# Redesigning a minibinder for ribosomal protein bL25

The target is large ribosomal subunit protein bL25 from the Microgenomates group.

Target sequence: MTSSQHRLSVEKRVLLGKKVKQLRSKGLIPANIYGEKGTTAIQVDTKLASKTYAEVGDSGVLYLSVESLKEKPVMFKEVAYDSVTGDLLHISFQEVNLLEEITAQIEIEIVGESPAVKEGAVLLTLRDEVEAKALPTDLPEKFVLSIDTLSEVGQEITVADLPYDRTKVEVLLPETEVLVRIANAEEEVVEEVVPTLEDIEIAAKGKQDEELDADGVKKEEEKAK

Starting binder: SEAQKRRIEREAREIIAKVLREGRASERDMRKMKRLQRRGLRYMEEEEYMPLFRAMLRLMDAQ

This is the structural model for those sequences.
Amino acid sequence: MTSSQHRLSVEKRVLLGKKVKQLRSKGLIPANIYGEKGTTAIQVDTKLASKTYAEVGDSGVLYLSVESLKEKPVMFKEVAYDSVTGDLLHISFQEVNLLEEITAQIEIEIVGESPAVKEGAVLLTLRDEVEAKALPTDLPEKFVLSIDTLSEVGQEITVADLPYDRTKVEVLLPETEVLVRIANAEEEVVEEVVPTLEDIEIAAKGKQDEELDADGVKKEEEKAK
Amino acid sequence: SEAQKRRIEREAREIIAKVLREGRASERDMRKMKRLQRRGLRYMEEEEYMPLFRAMLRLMDAQ
């Protein structure tokens, strides 16, 4: 098994401030690289950046080539989206030192289908991430956890069951910590309410619009409908 | 792949409901919404993920 290396070629950015919107009309977004020598302003293809972020995530190493120069190892530091349109607006990258261990939250991705869940049981996800310490190149982008073997109520998967190289990666939770468990549907404590997108937008709008109705009475909680 | 899409959608609706019910999102909730958005980008078509993606963005922005 070879580790996947993610690469991205980018260009330096000269447009600053208000002129940055010209980049977005061309399918580019502004980004910055934060490094030891300071901050480098770059621009990157929006679609390529989005795809790369989906693959690399917050814990993966990305090799950036600026102006076809020598690659720099970086990690995604921040990704900004327009909250109305969902458009990608800006990316911040952080240069990393491949020789120093770092600590990161690693996503647990559940795959497969549990026979017990197919028959009506509920999968309880007690943890969907774990903190791990390793060299940047040794950090997994995610832990893939198969639930195909969970066939009965009461079965669990713990940190001890995670598939990782214990000589390179240190998970900072006890190996007895439960990650997922199969439970009876009757053990579900919270009544599930499935909000529609319209319900969500009304709730968000209601928070923004209530400022004018406050006349010295206690603050109002948002109304979910 | 289809199971992944269903799981992403279910978890997104659950966290959205939780944040709406509680009126706040914890740091853990914020990280989970961010991960669900990334998983949507990974496993779903734009028409499928964008409504949930934007809903979570609005909740995160309201914090």
């Amino acid at each position: 098994m070879t580790s996947s290396q993610h690469r991205l070629s980018v260009e330096k950015r000269v447009l600053l401030g208000k002129k940055v919107k010209q980049l977005r009309s061309k399918g580019l977004i502004p980004a910055n690289i934060y490094g030891e020598k300071g901050t480098t302003a770059i621009q990157v293809d929006t679609k390529l950046a989005s795809k790369t972020y989906a693959e690399v995530g917050d814990s993966g190493v990305l090799y950036l080539s600026v102006e076809s120069l020598k690659e720099k190892p970086v990690m995604f530091k921040e990704v900004a989206y327009d909250s109305v349109t969902g458009d990608l607006l800006h990316i911040s990258f952080q240069e990393v030192n491949l020789l120093e261990e770092i600590t990161a939250q690693i996503e647990i991705e559940i795959v497969g289908e549990s026979p017990a869940v197919k028959e009506g049981a509920v999968l309880l996800t007690l943890r969907d991430e774990v903190e791990a310490k390793a060299l940047p190149t040794d950090l997994p982008e995610k832990f893939v956890l198969s639930i195909d073997t969970l066939s009965e109520v009461g079965q669990e998967i713990t940190v001890a069951d995670l598939p990782y190289d214990r000589t390179k990666v240190e998970v900072l939770l006890p190996e007895t910590e439960v990650l997922v468990r199969i439970a009876n549907a009757e053990e579900e404590v919270v009544e599930e309410v499935v909000p529609t997108l319209e319900d969500i937008e009304i709730a968000a709008k209601g928070k923004q619009d209530e400022e004018l109705d406050a006349d010295g009475v206690k603050k109002e909680e948002e109304k979910a409908k | 792949s289809e199971a992944q899409k269903r799981r992403i959608e279910r978890e997104a609706r659950e966290i959205i409901a939780k944040v709406l019910r509680e009126g706040r999102a914890s740091e853990r909730d914020m990280r989970k919404m961010k991960r669900l958005q990334r998983r949507g980008l990974r496993y779903m078509e734009e028409e499928e993920y964008m409504p949930l993606f934007r809903a979570m963005l609005r909740l995160m922005d309201a914090q």

All structures and binding outcomes here are computed rather than measured, so they may be mistaken.

## Trial 1: A17W, F53L, R58K

What happens when A17W in binder helix 1 joins F53L and R58K in helix 3?

Result: The mutations are predicted to weaken binding, so the starting design remains the current lead. Binder position 17 loses target Pro195, position 53 loses target Tyr81 and Gly86, and Lys58, though still positive, drops the salt bridge to target Glu201. Any of these losses could matter.

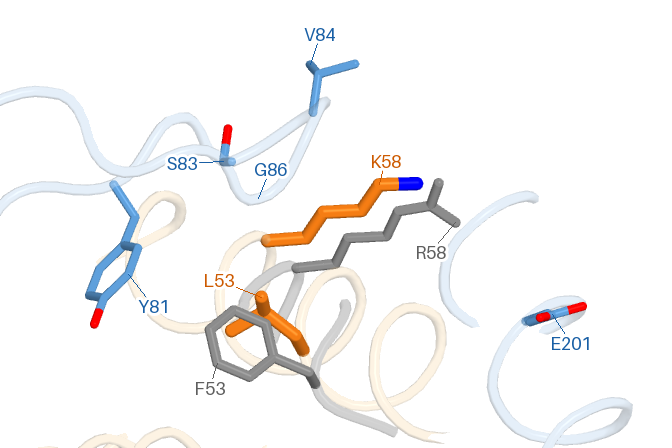
R58K and F53L near target Tyr81, Gly86 and Glu201, with old side chains gray, new ones orange and target residues blue. Dashes in these pictures mark polar contacts in a single prediction; the description keeps to bonds found in a majority of the models.

## Trial 2: A55L

How does A55L, a larger hydrophobic side chain in helix 3, fare?

Result: Predicted binding is about the same, and the mutation is set aside. Leucine keeps alanine's contact with target Ile200 and reaches Glu201, while binder Arg38 loses its packing against target Ala54. There seems to be room here, but little reward for filling it.

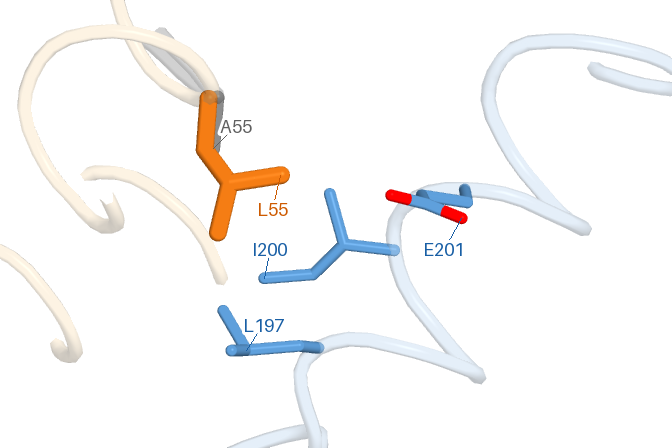
A55L beside target Leu197, Ile200 and Glu201.

## Trial 3: L57F

What does an aromatic ring do in helix 3, through L57F?

Result: This variant is expected to be a weaker binder and is dropped. Leucine rests against target Tyr81 and Ser83, whereas phenylalanine meets Ser83 and Gly86. Binder Phe53 also loses target Tyr81, suggesting that the bulkier ring disturbs the shared packing.

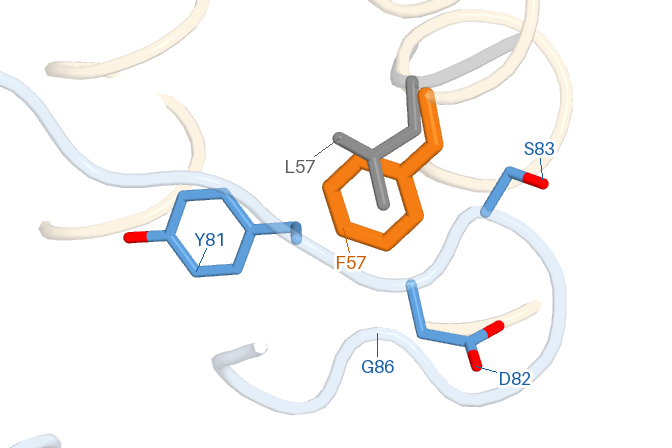
L57F with target Tyr81, Ser83 and Gly86.

## Trial 4: E14L, R39Q, L41M

What follows from E14L in helix 1 with R39Q and L41M in helix 2?

Result: The combination is predicted to strengthen binding and becomes the current lead. Binder Gln39 hydrogen-bonds to and lies against target Glu107, which arginine only grazed. Flexible Met41 settles against target Ala54 more closely than leucine did, while position 14 still has no lasting contact. The closer fit of helix 2 may explain the gain, though no mutation is tested alone.

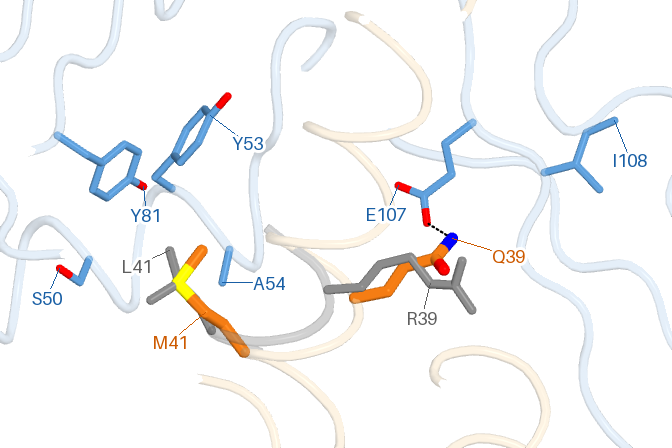
R39Q and L41M near target Ala54 and Glu107.

## Trial 5: R7V, R24Y, A62F

How do R7V in helix 1, R24Y in a loop and A62F in helix 3 compare with the current lead?

Result: They are predicted to weaken binding greatly and are discarded. The binder can no longer be placed reliably. Of the replaced residues, only Arg7 had steady contacts, including hydrogen bonds to the backbone of target Ile110 and Gly112. Valine's side chain cannot supply these, a plausible cause.

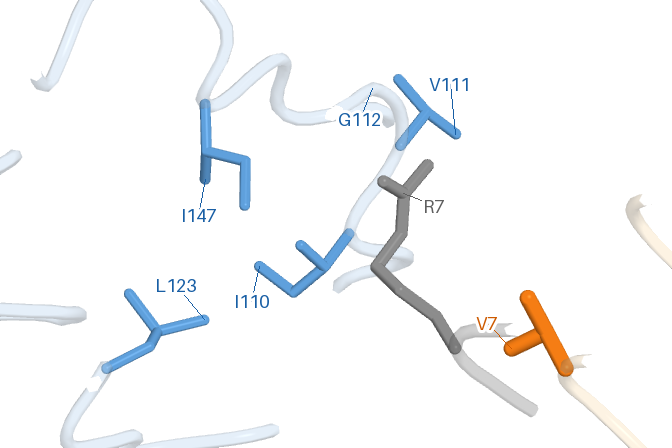
R7V beside target Ile110, Val111 and Gly112.

## Trial 6: E11K, L57R, D61N

What if E11K in helix 1, with L57R and D61N in helix 3, makes the binder more positive?

Result: A much weaker binder is expected, and the current lead stays. Previously, binder Glu11 brushed target Thr125, Leu57 lay against target Tyr81 and Ser83, and Asp61 hydrogen-bonded to that serine. A long, charged arginine may fit poorly at 57, but the new complex is too uncertain to tell.

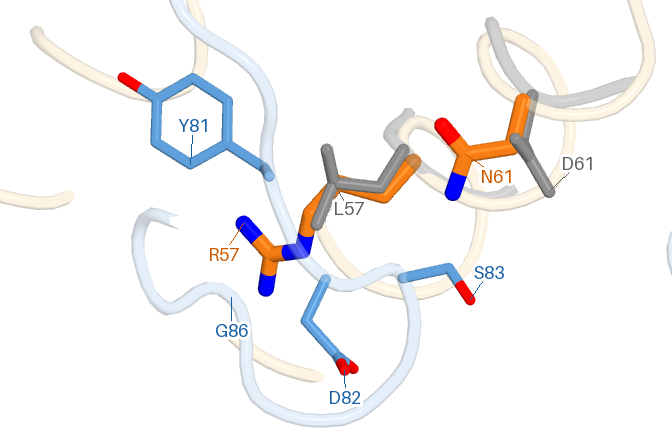
L57R and D61N near target Tyr81 and Ser83.

## Trial 7: P51L, F53L, R58H

How does helix 3 respond to P51L, F53L and R58H?

Result: Binding is predicted to weaken sharply, so none is kept. No dependable bound arrangement emerges. Binder Pro51 and Arg58 had only glancing contacts, whereas Phe53 sat against target Tyr81. F53L also appears in trial 1, hinting that the ring matters without isolating it.

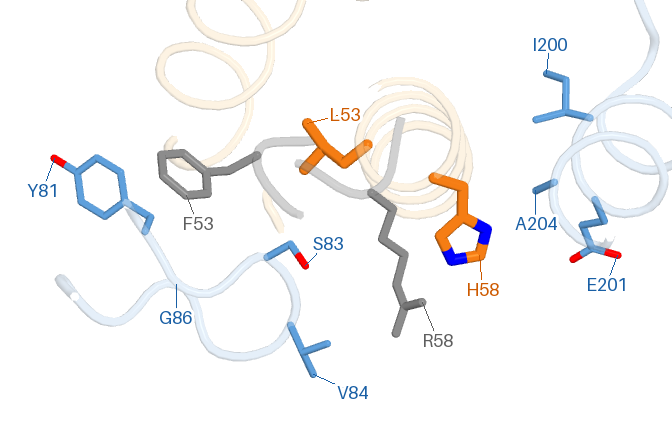
R58H and F53L with target Tyr81, Ser83 and Glu201.

## Trial 8: R21K, R38G, A55V

What comes of R21K, R38G and A55V, one in each helix?

Result: The variant is expected to be a far weaker binder and is left behind. Binder Arg38 hydrogen-bonded to target Tyr53 and formed a salt bridge with Asp58; glycine merely skims target Ala54 and may also loosen the helix. Binder Arg6 and Arg10 lose salt bridges too. Positions 21 and 55 had little or no contact, making R38G the likeliest cause.

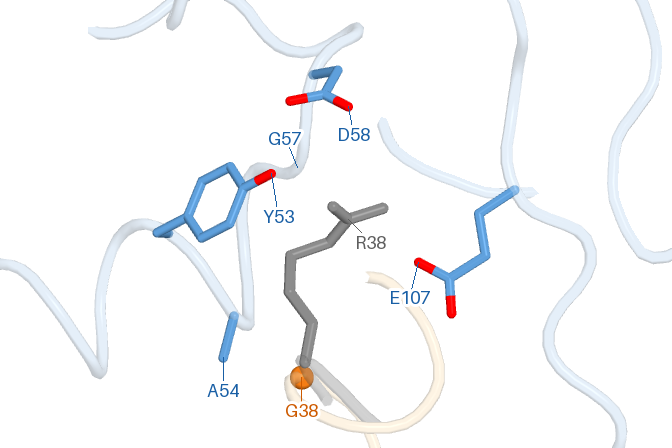
R38G beside target Tyr53, Ala54 and Asp58.

## Trial 9: R31N, R42H, A55F

Where do R31N and R42H in helix 2, plus A55F in helix 3, take the design?

Result: They are predicted to weaken binding severely and are not retained. The binder's placement becomes uncertain. Its Arg31 had paired with target Glu129, and its Arg42 with target Glu107 and Glu109, while Ala55 hardly reached target Ile200. Shorter, largely neutral replacements for the arginines probably serve this acidic strand surface poorly.

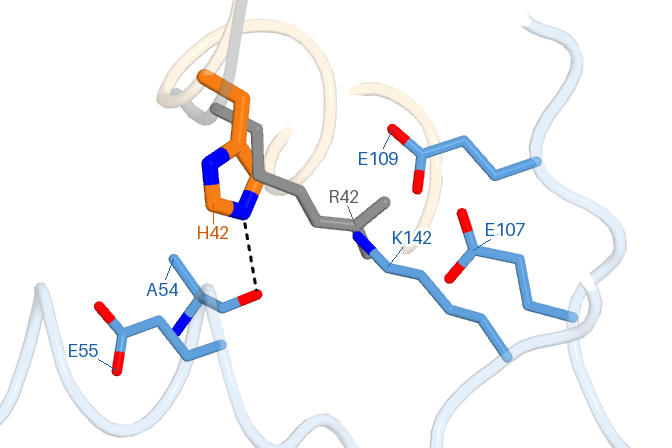
R42H near target Ala54, Glu107 and Glu109.

## Trial 10: L20I, L57F

What is the effect of pairing L20I in helix 1 with L57F?

Result: The pair is predicted to weaken binding, leaving the current lead in place. Binder position 20 goes from grazing target Ala203 to nestling against it and Ile200. However, Phe57 again loses target Tyr81, and binder Lys32 loses its salt bridge to target Asp128.

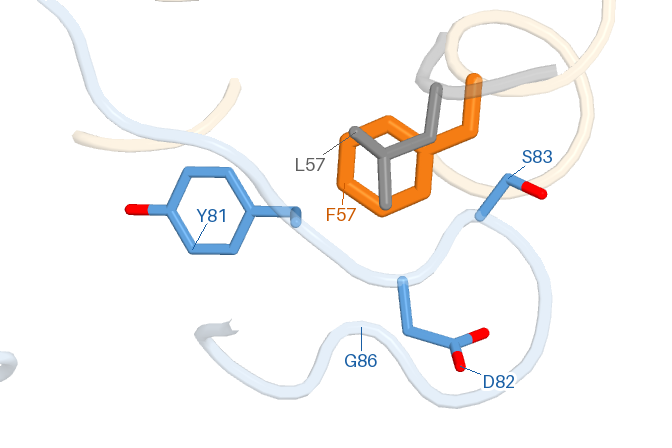
L57F alongside target Tyr81 and Ser83.

## Trial 11: R28E, Y43N

What do R28E and Y43N do in helix 2?

Result: This design is expected to be a stronger binder and becomes the current lead. The smaller Asn43 preserves tyrosine's hydrogen bond to target Glu109, though not its packing. Glu28 puts a like charge near target Glu129, which arginine scarcely met. Binder Lys34 gains a hydrogen bond to the backbone of target Val79, but binder Lys32 loses its salt bridge. These mixed changes do not clearly explain the gain.

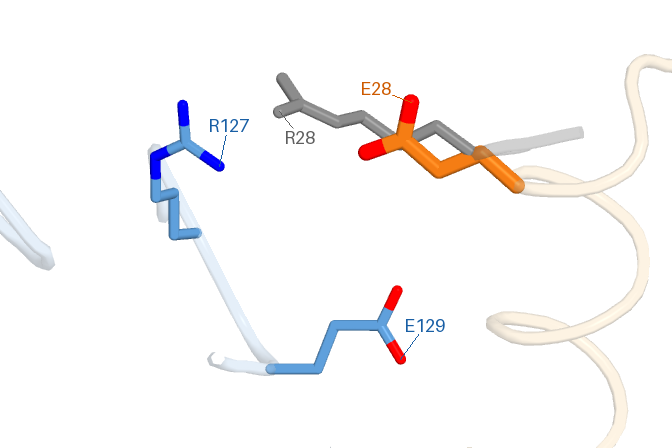
R28E near target Arg127 and Glu129.

## Trial 12: R10K, L57N

How do R10K in helix 1 and L57N in helix 3 perform?

Result: Predicted binding is essentially unchanged, and neither is adopted. Binder Lys10 retains the salt bridge to target Glu188 but loses the hydrogen bond to the backbone of Leu123. Binder Asn57 still meets target Tyr81 and Ser83, suggesting that size matters more there than hydrophobicity.

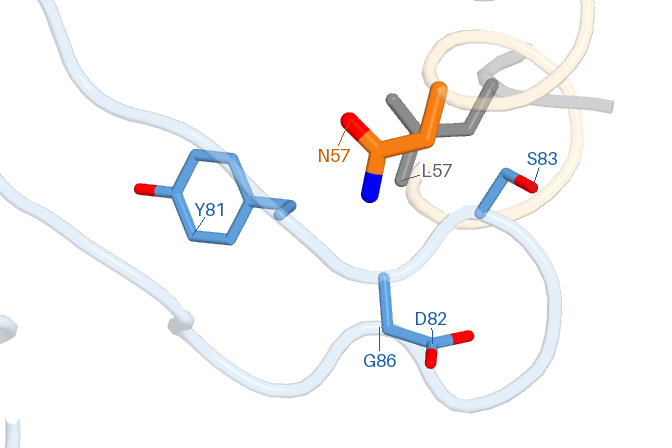
L57N with target Tyr81 and Ser83.

## Trial 13: R10E, R54Y

What about reversing a helix 1 charge with R10E, alongside R54Y in helix 3?

Result: A weaker binder is expected, so both are dropped. Binder Glu10 loses target Leu123 and Glu188, whose charge it now shares. Tyr54 keeps arginine's contacts with target Thr85 and adds Gly86, so the charge reversal seems the likelier cause.

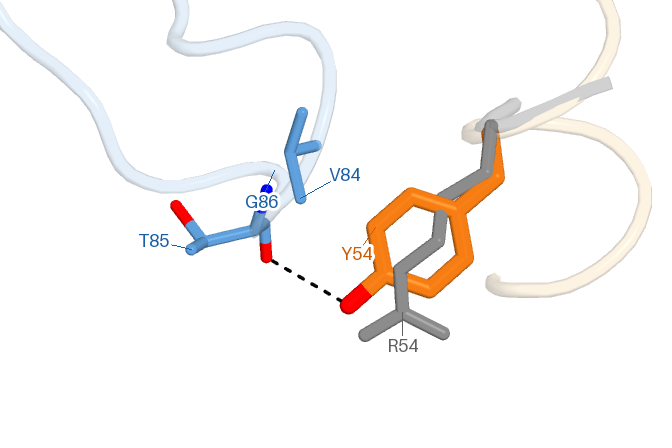
R54Y beside target Thr85 and Gly86.

## Trial 14: R31W

What does R31W alone do in helix 2?

Result: It is predicted to weaken binding greatly and is rejected. Arginine's salt bridge to target Glu129 disappears, and the bulky, uncharged tryptophan finds no stable partner. Together with trial 9, this suggests that position 31 needs its positive charge.

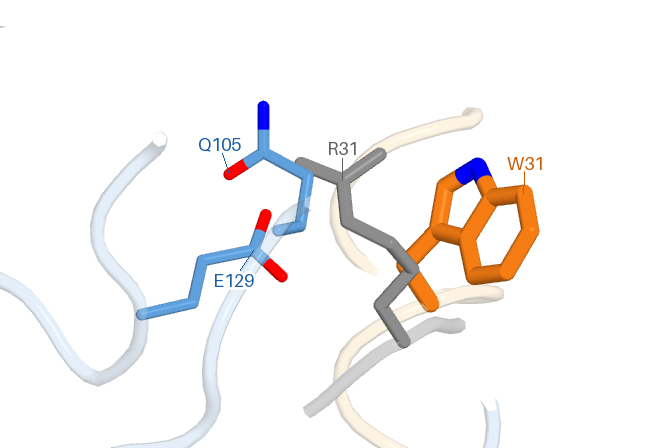
R31W near target Gln105 and Glu129.

## Trial 15: G40M

How does adding a side chain to helix 2 through G40M turn out?

Result: The mutation is predicted to strengthen binding and is kept. Neither residue makes steady target contact. Elsewhere, binder Gln4 gains a hydrogen bond to target Glu109 and binder Met41 meets target Tyr53, while some other contacts vanish. Methionine favors helices more than glycine does, so the benefit may be indirect.

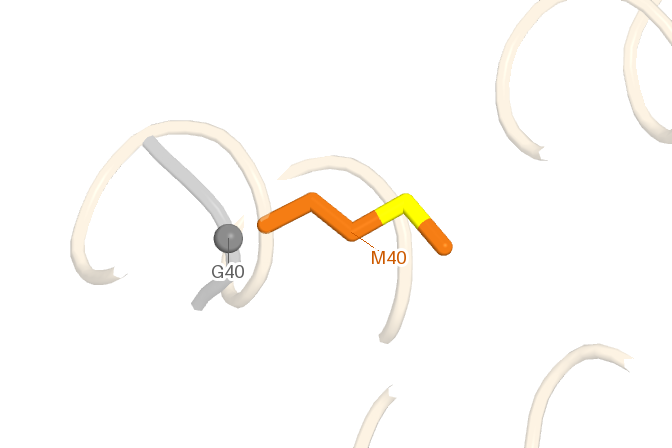
G40M, with no target residue close enough to draw.

## The final design

The best design comes from trial 15 and carries E14L, R28E, R39Q, G40M, L41M and Y43N. It is expected to be a much stronger binder than the starting design.

Final binder: SEAQKRRIEREARLIIAKVLREGRASEEDMRKMKRLQRQMMRNMEEEEYMPLFRAMLRLMDAQ

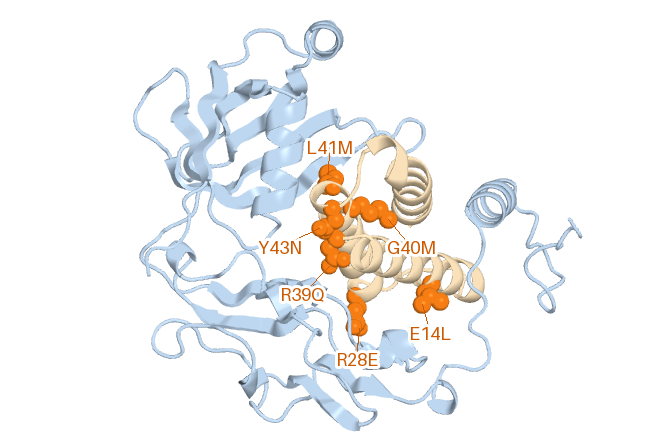
The final complex, with the target pale blue, the binder pale orange and mutated side chains as orange spheres.

## What this target wants from a binder

The predictions favor long, positive side chains facing the target's acidic residues: binder Arg31 and Arg35 at Glu129, Arg38 at Asp58, and Arg42 at Glu107 and Glu109. In helix 1, they favor Arg7 against the target backbone at Ile110 and Gly112, and arginine or lysine at 10 facing target Glu188.

Polar Gln39 and Asn43 and hydrophobic Met41 appear to suit helix 2, although each arrives with other mutations. Methionine is preferred over glycine at 40. Beside target Tyr81, the models favor keeping binder Phe53 and a medium-sized residue at 57, such as leucine or asparagine.

They argue against stripping the interface arginines of their charge or placing phenylalanine at 57, and show no benefit from enlarging position 55.